Researcher: The target is pyridoxamine 5'-phosphate oxidase from Actinomycetes: MFTDTDRALLDRPLHGLLTIPPGPQRLPAPRPVWFERTADDEIQLFSMADALKVRRLEAEPLASFVVITPGGEPEGWVSIEADVTLPEDGATDLALRLAERYWEDLTPERRDRIEDYSVEENLRRIVLHPRRVTRGPA

The starting design is a nanobody: QLQLVESGGGLVQAGGSMRLSCAASGSVRNLFMGWHRQAPGKQRELVAAILGSSTRYDDSVKGRFTISRDNTKNTVYLQMNSLKVEDTAVYYCARIVVSEAYAIAYWGQGTQVTVSS

In silico complex, binder last:
């Protein structure tokens, strides 16, 4: 259950820290992602459809998700425990929306690799359904 | 690696139309492609984007501009109609590679569009 203060934070183009169930003998590792909140208070993001995280979520559809205020602002955070679904549609529209939302975040010069494949969009939509929300500071 | 060359810019009267072309050195099929613009003294801004069959437009150009792609010619287009003086800018074609948390843009050289009243 999000408060209006939670929604205000989640509606900013900040990174969310996504944690999914780890592989065998691995620790859970938070990773930054682009995301948006839907009108139904879901969190949605995308990944490459063949990414390891998608396979892990298919097997164990649980995640946690944290957004925090940037440095230089008063401290604030929202922490979410969620069930996950992986719809087959909507990923390209979401990717376009998130690129617009996070445009200031595009890096001009980060490239050690050129992706070398022949050009299918290959994205999967990931939807987090919150079941527990905590926040701070109190 | 993918080279992008814009063309089609120039001087046009307000209310007029113009089509920009972005010739790519390789396939643009299902790539995340975009047109951005930068007016004097302003930051570069997204104008239109295409990924797969999906398109998006900045609100200032909706209904007037259309992004499209011809995969047989490896070319992305921006059709600009009902041009306004505030559309004056250098227009850049971009190939955008996205991950879950960032994007990398590969830019063309840009083409000047000047809209006179």
């Amino acid at each position: 259950m999000f408060t209006d203060t939670d929604r205000a934070l989640l509606d900013r183009p900040l990174h969310g820290l996504l944690t999914i169930p780890p592989g065998p003998q691995r620790l859970p590792a938070p990773r930054p992602v682009w995301f948006e909140r839907t009108a139904d208070d879901e969190i949605q993001l995308f990944s490459m459809a063949d990414a390891l995280k998608v396979r892990r979520l298919e097997a164990e559809p649980l995640a946690s998700f944290v957004v925090i205020t940037p440095g230089g602002e008063p401290e604030g955070w929202v922490s979410i425990e969620a069930d996950v679904t992986l719809p087959e549609d909507g990923a390209t529209d979401l990717a376009l929306r998130l690129a617009e939302r996070y445009w200031e975040d595009l890096t001009p010069e980060r490239r050690d690799r050129i992706e070398d494949y022949s050009v299918e969009e290959n994205l999967r939509r990931i939807v987090l359904h919150p079941r527990r929300v905590t926040r701070g500071p109190a | 690696q993918l080279q992008l060359v814009e063309s089609g810019g120039g001087l046009v009267q307000a209310g007029g139309s113009m089509r920009l072309s972005c010739a790519a050195s390789g396939s643009v099929r299902n790539l995340f492609m975009g047109w951005h613009r930068q007016a004097p003294g302003k930051q570069r801004e997204l104008v239109a984007a295409i990924l797969g069959s999906s398109t998006r437009y900045d609100d200032s150009v909706k209904g007037r501009f259309t992004i499209s792609r011809d995969n047989t010619k490896n070319t992305v287009y921006l059709q600009m109609n009902s041009l306004k003086v505030e559309d004056t800018a250098v227009y850049y074609c971009a190939r955008i590679v996205v991950s879950e948390a960032y994007a990398i843009a590969y830019w063309g050289q840009g083409t000047q569009v000047t809209v006179s009243s």

How does it sit?

Modeller: All structures and outcomes here are computed predictions, with no experimental test behind them. Numbering is sequential along each chain, without an antibody scheme. The binder's F32 in CDR1 and L51, S54 and R56 in CDR2 lie along the target helix spanning T92 to E100. CDR3 reaches across target W34, F46 and L106, and the binder's own E100 forms a salt bridge with target K53.

Researcher: What does V97N do in CDR3?

Modeller: It ranks worse. Binder V97 has no stable target contact, and the variant cannot be placed reliably, so the contacts leave this unexplained.

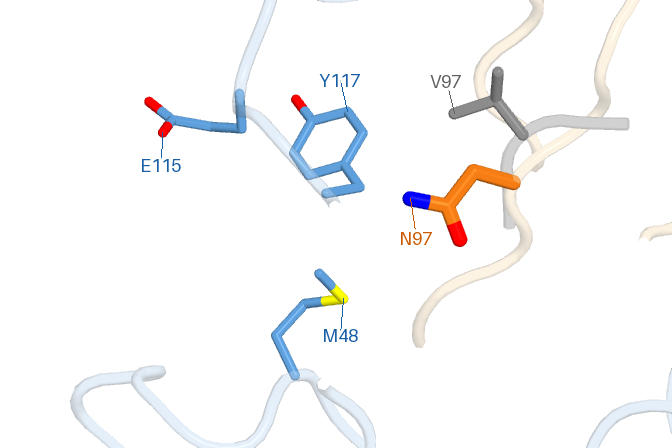
V97N is shown with the old side chain gray, the new one orange, and target M48, E115 and Y117 blue. In every panel, a dashed line is a polar contact in that particular model; the text counts only contacts that most of the models share.

Researcher: And L31A/A101F?

Modeller: The pair is predicted to bind better and becomes the working design. In CDR3, F101 keeps the backbone hydrogen bonds to target H15 and W34, while its ring extends the packing from target P32 to H15 and V33. CDR1 position 31 only grazes the target before and after. The extra packing may help, but neither edit is tested alone.

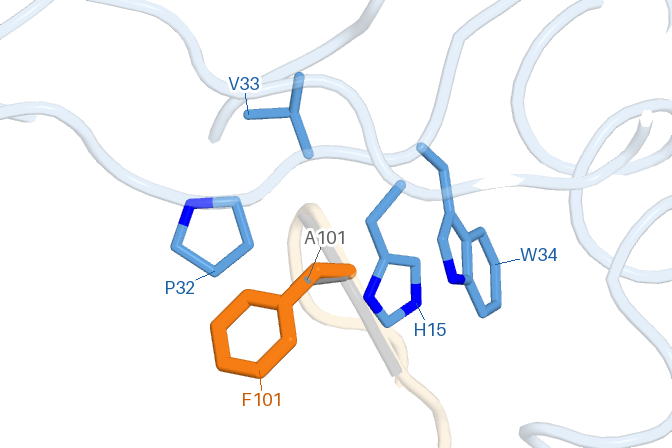
A101F is shown beside target H15, P32, V33 and W34.

Researcher: What about I96T in CDR3?

Modeller: It is computed to be strongly unfavorable. Binder I96 only brushes target L106 and E121, and the variant has no dependable pose. A larger hydrophobic side chain may be needed to support the loop's base.

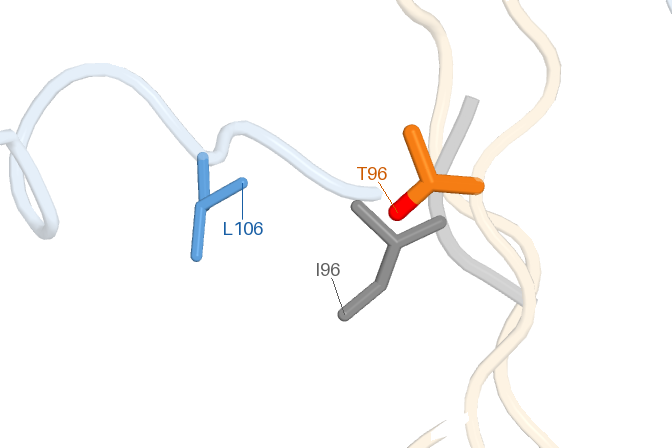
I96T is laid onto the earlier pose near target L106.

Researcher: How does V98F/Y102F fare, also in CDR3?

Modeller: It is predicted to bind worse. Position 98 keeps target F46 and trades E121 for W34, while position 102 loses its hold on target I114. Hydrogen bonds from binder N30 and S54 also disappear, so the new aromatic contact may not repay the losses.

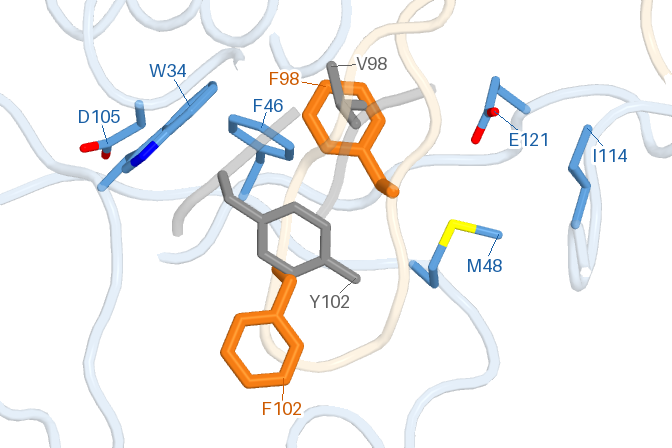
V98F/Y102F is shown with target W34, F46, I114 and E121.

Researcher: And N30F/E100F/A105K?

Modeller: That design ranks far worse, with no reliable placement. Binder N30 had a backbone hydrogen bond with target E121, binder E100 bonded to target W34, S47 and K53, and binder A105 had no lasting contact. Phenylalanine cannot form the K53 salt bridge, though any of the edits could be responsible.

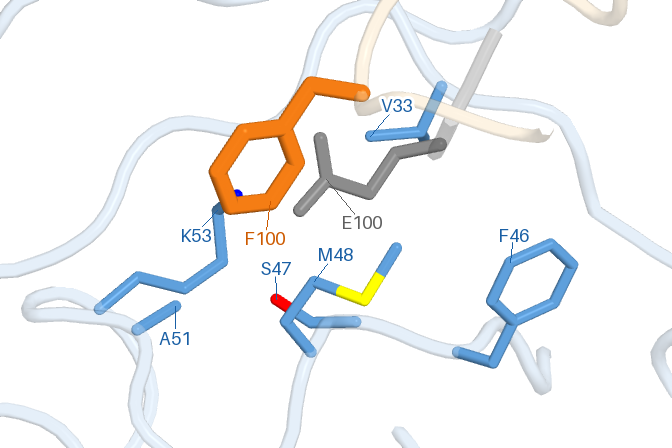
Binder E100F is laid onto the earlier pose near target V33, S47 and K53.

Researcher: What happens with F32M/F101S/A103G?

Modeller: It is computed to be favorable and is carried forward. The pose shifts, and M32 touches target A95 as well as L96 and A99. S101 packs less but retains its backbone bonds, while position 103 switches its backbone partner from target D105 to T107. Smaller residues may let CDR3 settle differently, but the credit cannot be divided.

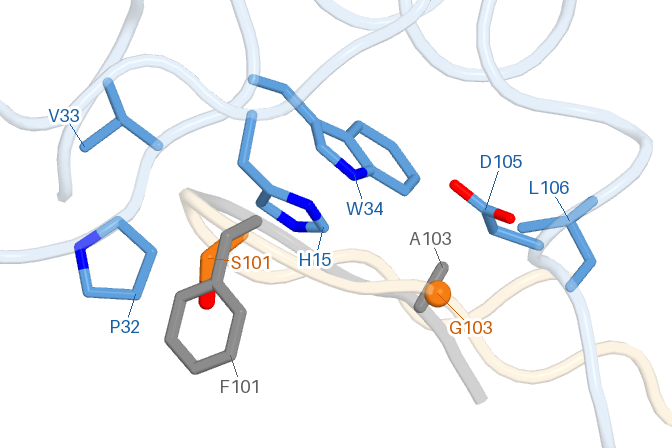
F101S/A103G is shown with target H15, P32, W34 and L106.

Researcher: What about S54V/R56K/S99G?

Modeller: It is predicted to bind much worse. V54 still touches target T92 and D93 but lacks the hydroxyl to hydrogen-bond with them. K56 keeps the salt bridge to target E100 while losing arginine's packing against L96 and R97. Position 99 stays peripheral, so the CDR2 losses seem the likelier cause.

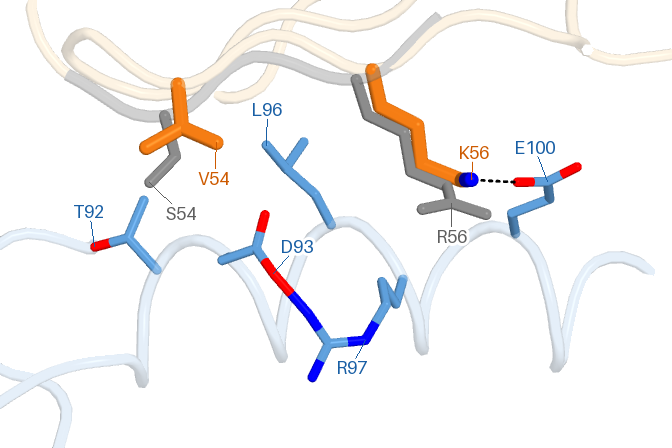
S54V/R56K is shown with target T92, D93, L96, R97 and E100.

Researcher: And L51N/S101T?

Modeller: This ranks far worse, and its pose is uncertain. Binder L51 lay against target T92, L96 and V119, a largely nonpolar patch that probably suits asparagine poorly. T101 also adds a branch where the binder backbone bonded to target H15 and W34.

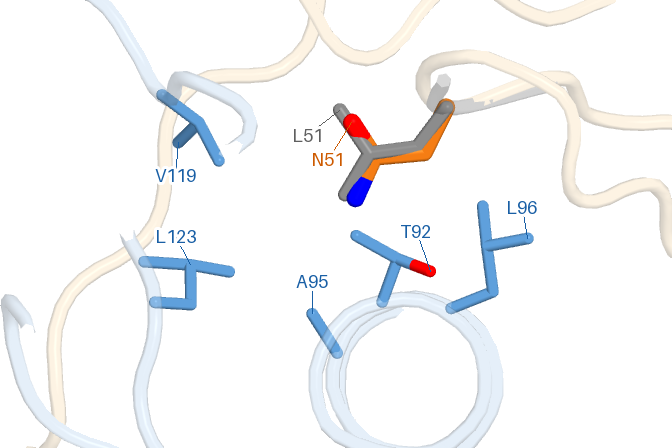
L51N is laid onto the earlier pose near target T92, L96 and V119.

Researcher: What does G103F/Y106F do?

Modeller: It is computed to be highly unfavorable. F103 exchanges the backbone bond to target T107 for packing among W34, F46, A95, L98 and A99. Binder position 106, previously marginal, meets target R111. The pose shifts and binder S54, V98 and E100 lose contacts, suggesting that fitting in the bulk disrupts the rest.

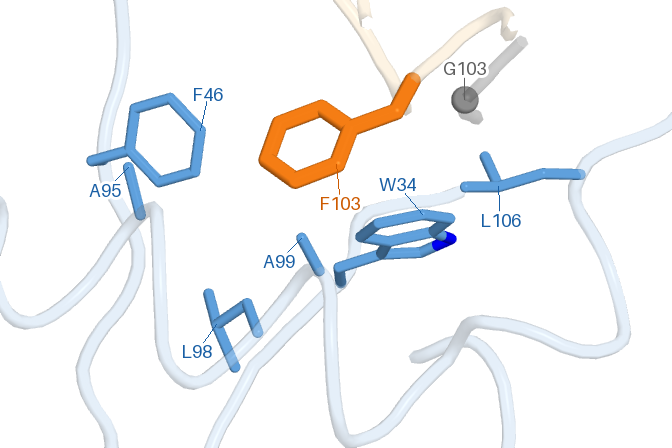
G103F is shown among target W34, F46, A95, L98 and A99.

Researcher: And the reversal M32F?

Modeller: It ranks better and joins the working design. Both side chains cover target A95, L96 and A99, but the rigid ring may fit the helix more snugly. As the pose shifts, binder R95 regains a salt bridge to target E121 and a hydrogen bond to the V119 backbone, although binder S54 leaves target T92.

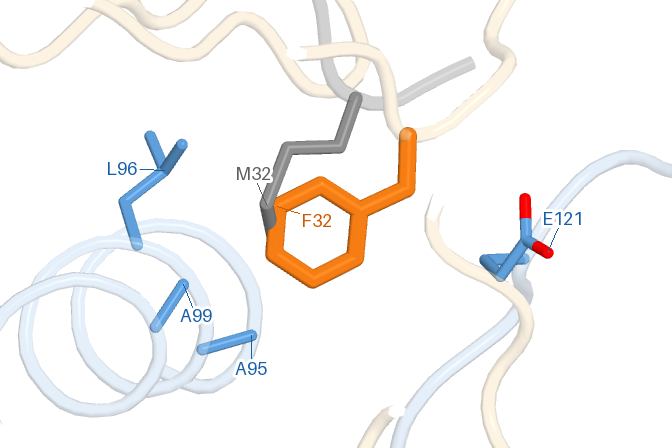
M32F is shown against target A95, L96 and A99.

Researcher: How about L51D/I104V?

Modeller: It is predicted to bind far worse, with no trustworthy pose. Aspartate puts a charge where leucine met target T92 and L96, and burying it is probably costly. V104 also shortens a side chain that rested on target R110.

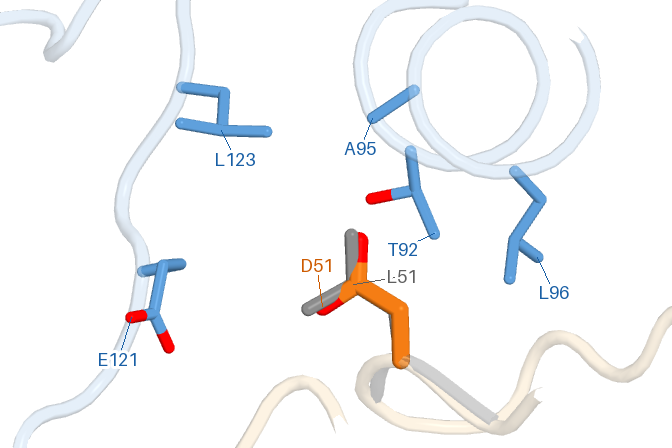
L51D is laid onto the earlier pose near target T92, L96 and E121.

Researcher: And R56E/R95K/I96A?

Modeller: That ranks much worse and cannot be placed with confidence. R56 paired with target E100, which glutamate would be expected to repel. K95 may not reproduce arginine's bonds to target V119 and E121, and A96 trims the side chain that met target L106. Their separate costs are unknown.

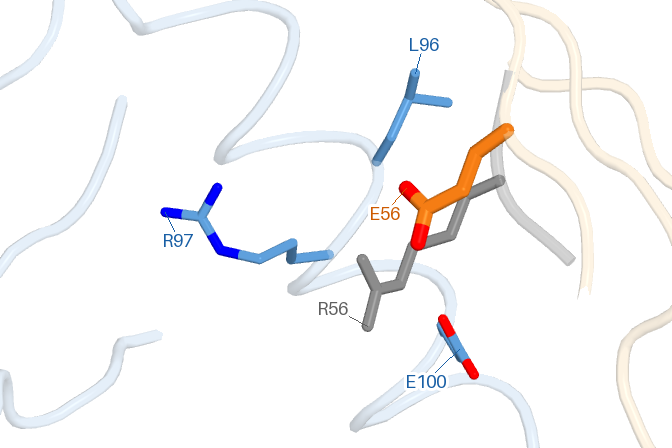
R56E is shown with target L96, R97 and E100.

Researcher: What of T55M/R95K/G103V?

Modeller: It is computed to be very unfavorable, again without a reliable pose. Binder T55 only skimmed target L96, and G103 skimmed target W34 and L106. Losing R95's forked hydrogen-bonding group could matter, but so could crowding by V103.

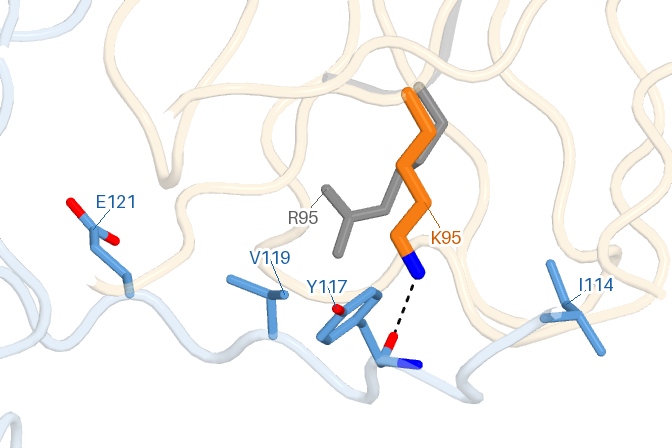
R95K is shown with target Y117, V119 and E121.

Researcher: And R29S/Y57D/S101G?

Modeller: This is predicted to bind better and becomes the working design. Positions 29 and 57 give up faint contacts with target E120 and E100, respectively. G101 keeps the backbone bond with target W34 but loses serine's contacts with V33, F46 and K53. Binder N30 regains its backbone bond with target E121 and binder Y102 meets target P32, while binder E100 loses its salt bridges. The contacts do not clearly explain the gain.

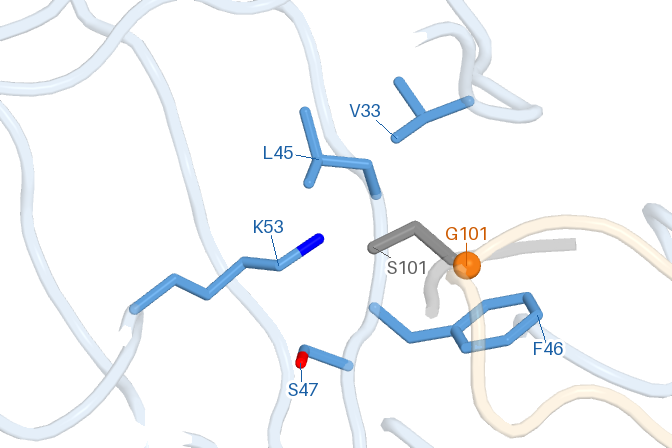
S101G is shown with target V33, F46 and K53.

Researcher: What does E100V/G103I/A105Y do?

Modeller: It ranks far worse, leaving the pose unresolved. Binder E100 and G103 made only light contacts, while A105 sat against target L106. Enlarging both 103 and 105 may crowd that leucine, although removing the charge could also contribute.

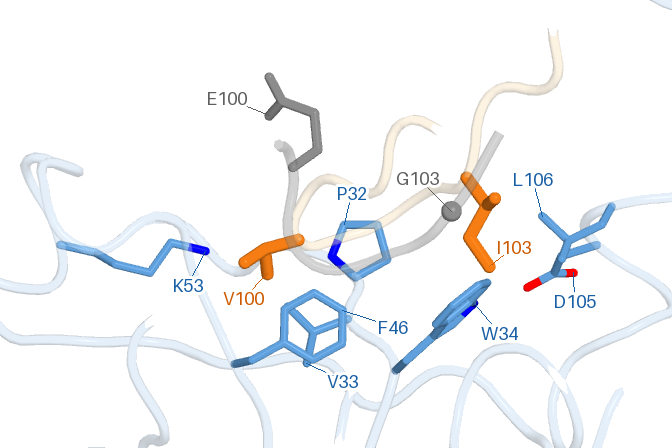
Binder E100V/G103I is laid onto the earlier pose near target W34, K53 and L106.

Researcher: And F32V?

Modeller: It is predicted to bind worse. Phenylalanine spans target A95, L96 and A99, whereas valine only grazes L96 and E121. With methionine also ranking below phenylalanine, the site seems to reward both reach and a broad face.

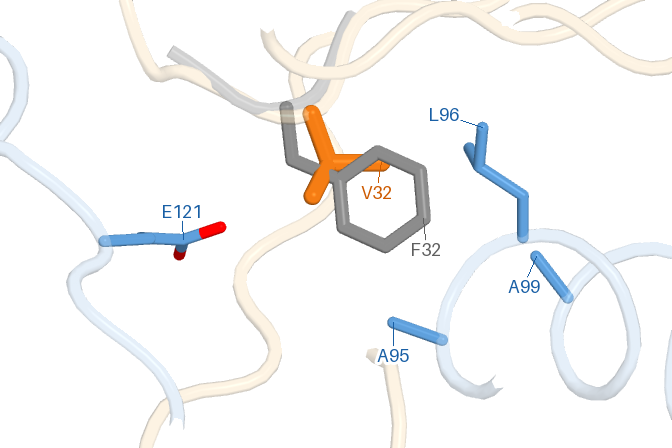
F32V is shown with target A95, L96, A99 and E121.

Researcher: What about L51Y?

Modeller: It is computed to be strongly unfavorable. Tyrosine keeps leucine's contacts with target T92, L96 and E121, adds L123, and hydrogen-bonds to the E120 and E121 backbone. However, binder N30 loses its own bond to target E121, and binder L46 and Y106 lose packing. The larger ring may unsettle its neighbors, though the contacts hardly explain so large a drop.

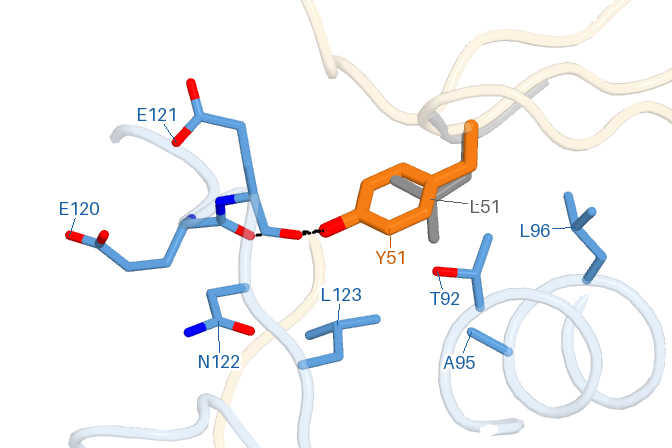
L51Y is shown with target T92, L96, E120, E121 and L123.

Researcher: And A31L/G101A/G103A?

Modeller: Restoring these starting residues ranks much worse. A101 adds contacts with target H15, P32 and V33, A103 presses against target W34 and L106, and position 31 remains marginal. Yet the pose shifts, costing binder N30 its backbone bond and binder F32 and L46 some helix packing. Local gains may come at the expense of the overall fit.

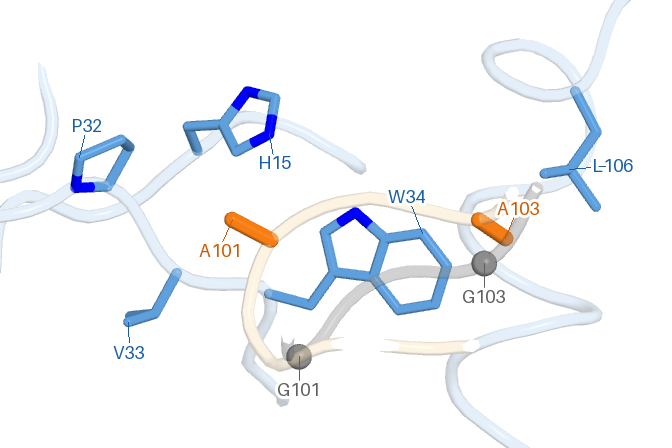
G101A/G103A is shown near target H15, P32, W34 and L106, with the old binder laid onto the new pose.

Researcher: Which design is best overall?

Modeller: The one carrying R29S/L31A/Y57D/A101G/A103G, which ranks far better than the start and has a confidently predicted interface: QLQLVESGGGLVQAGGSMRLSCAASGSVSNAFMGWHRQAPGKQRELVAAILGSSTRDDDSVKGRFTISRDNTKNTVYLQMNSLKVEDTAVYYCARIVVSEGYGIAYWGQGTQVTVSS

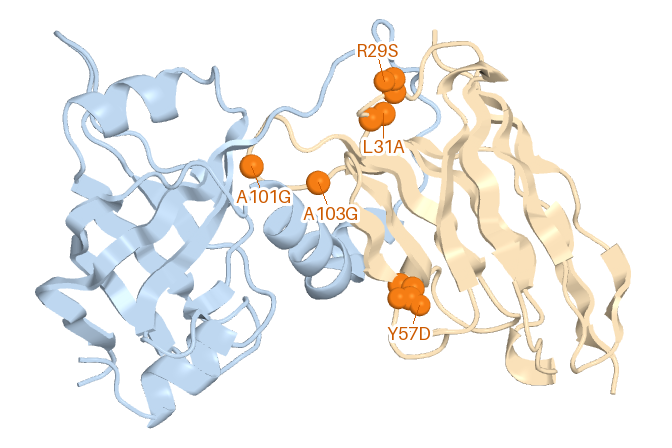
The whole final complex is shown with the target pale blue, the binder pale orange, and side chains that differ from the start as orange spheres.

Researcher: What does this target want from a binder?

Modeller: The predictions favor hydrophobic cover around target L96, with an aromatic ring at binder 32 and leucine at 51. Single edits support both choices. Polar contacts surround them: binder S54 with target D93, binder R56 with target E100, and binder R95 and the N30 backbone with target E121. The case for these rests on combined edits.

In CDR3, the predictions favor keeping hydrophobic I96 and V98, which meet target L106 and F46, with V97 between them. They also lean toward glycine at 101, whose backbone pairs with target W34, and at 103, although neither is isolated.

They disfavor polar, charged or larger replacements at binder 51, a short side chain at 32, and designs with an acid at 56 or bulk at 103. Added contacts appear to be worth little when they displace those already holding the binder in place.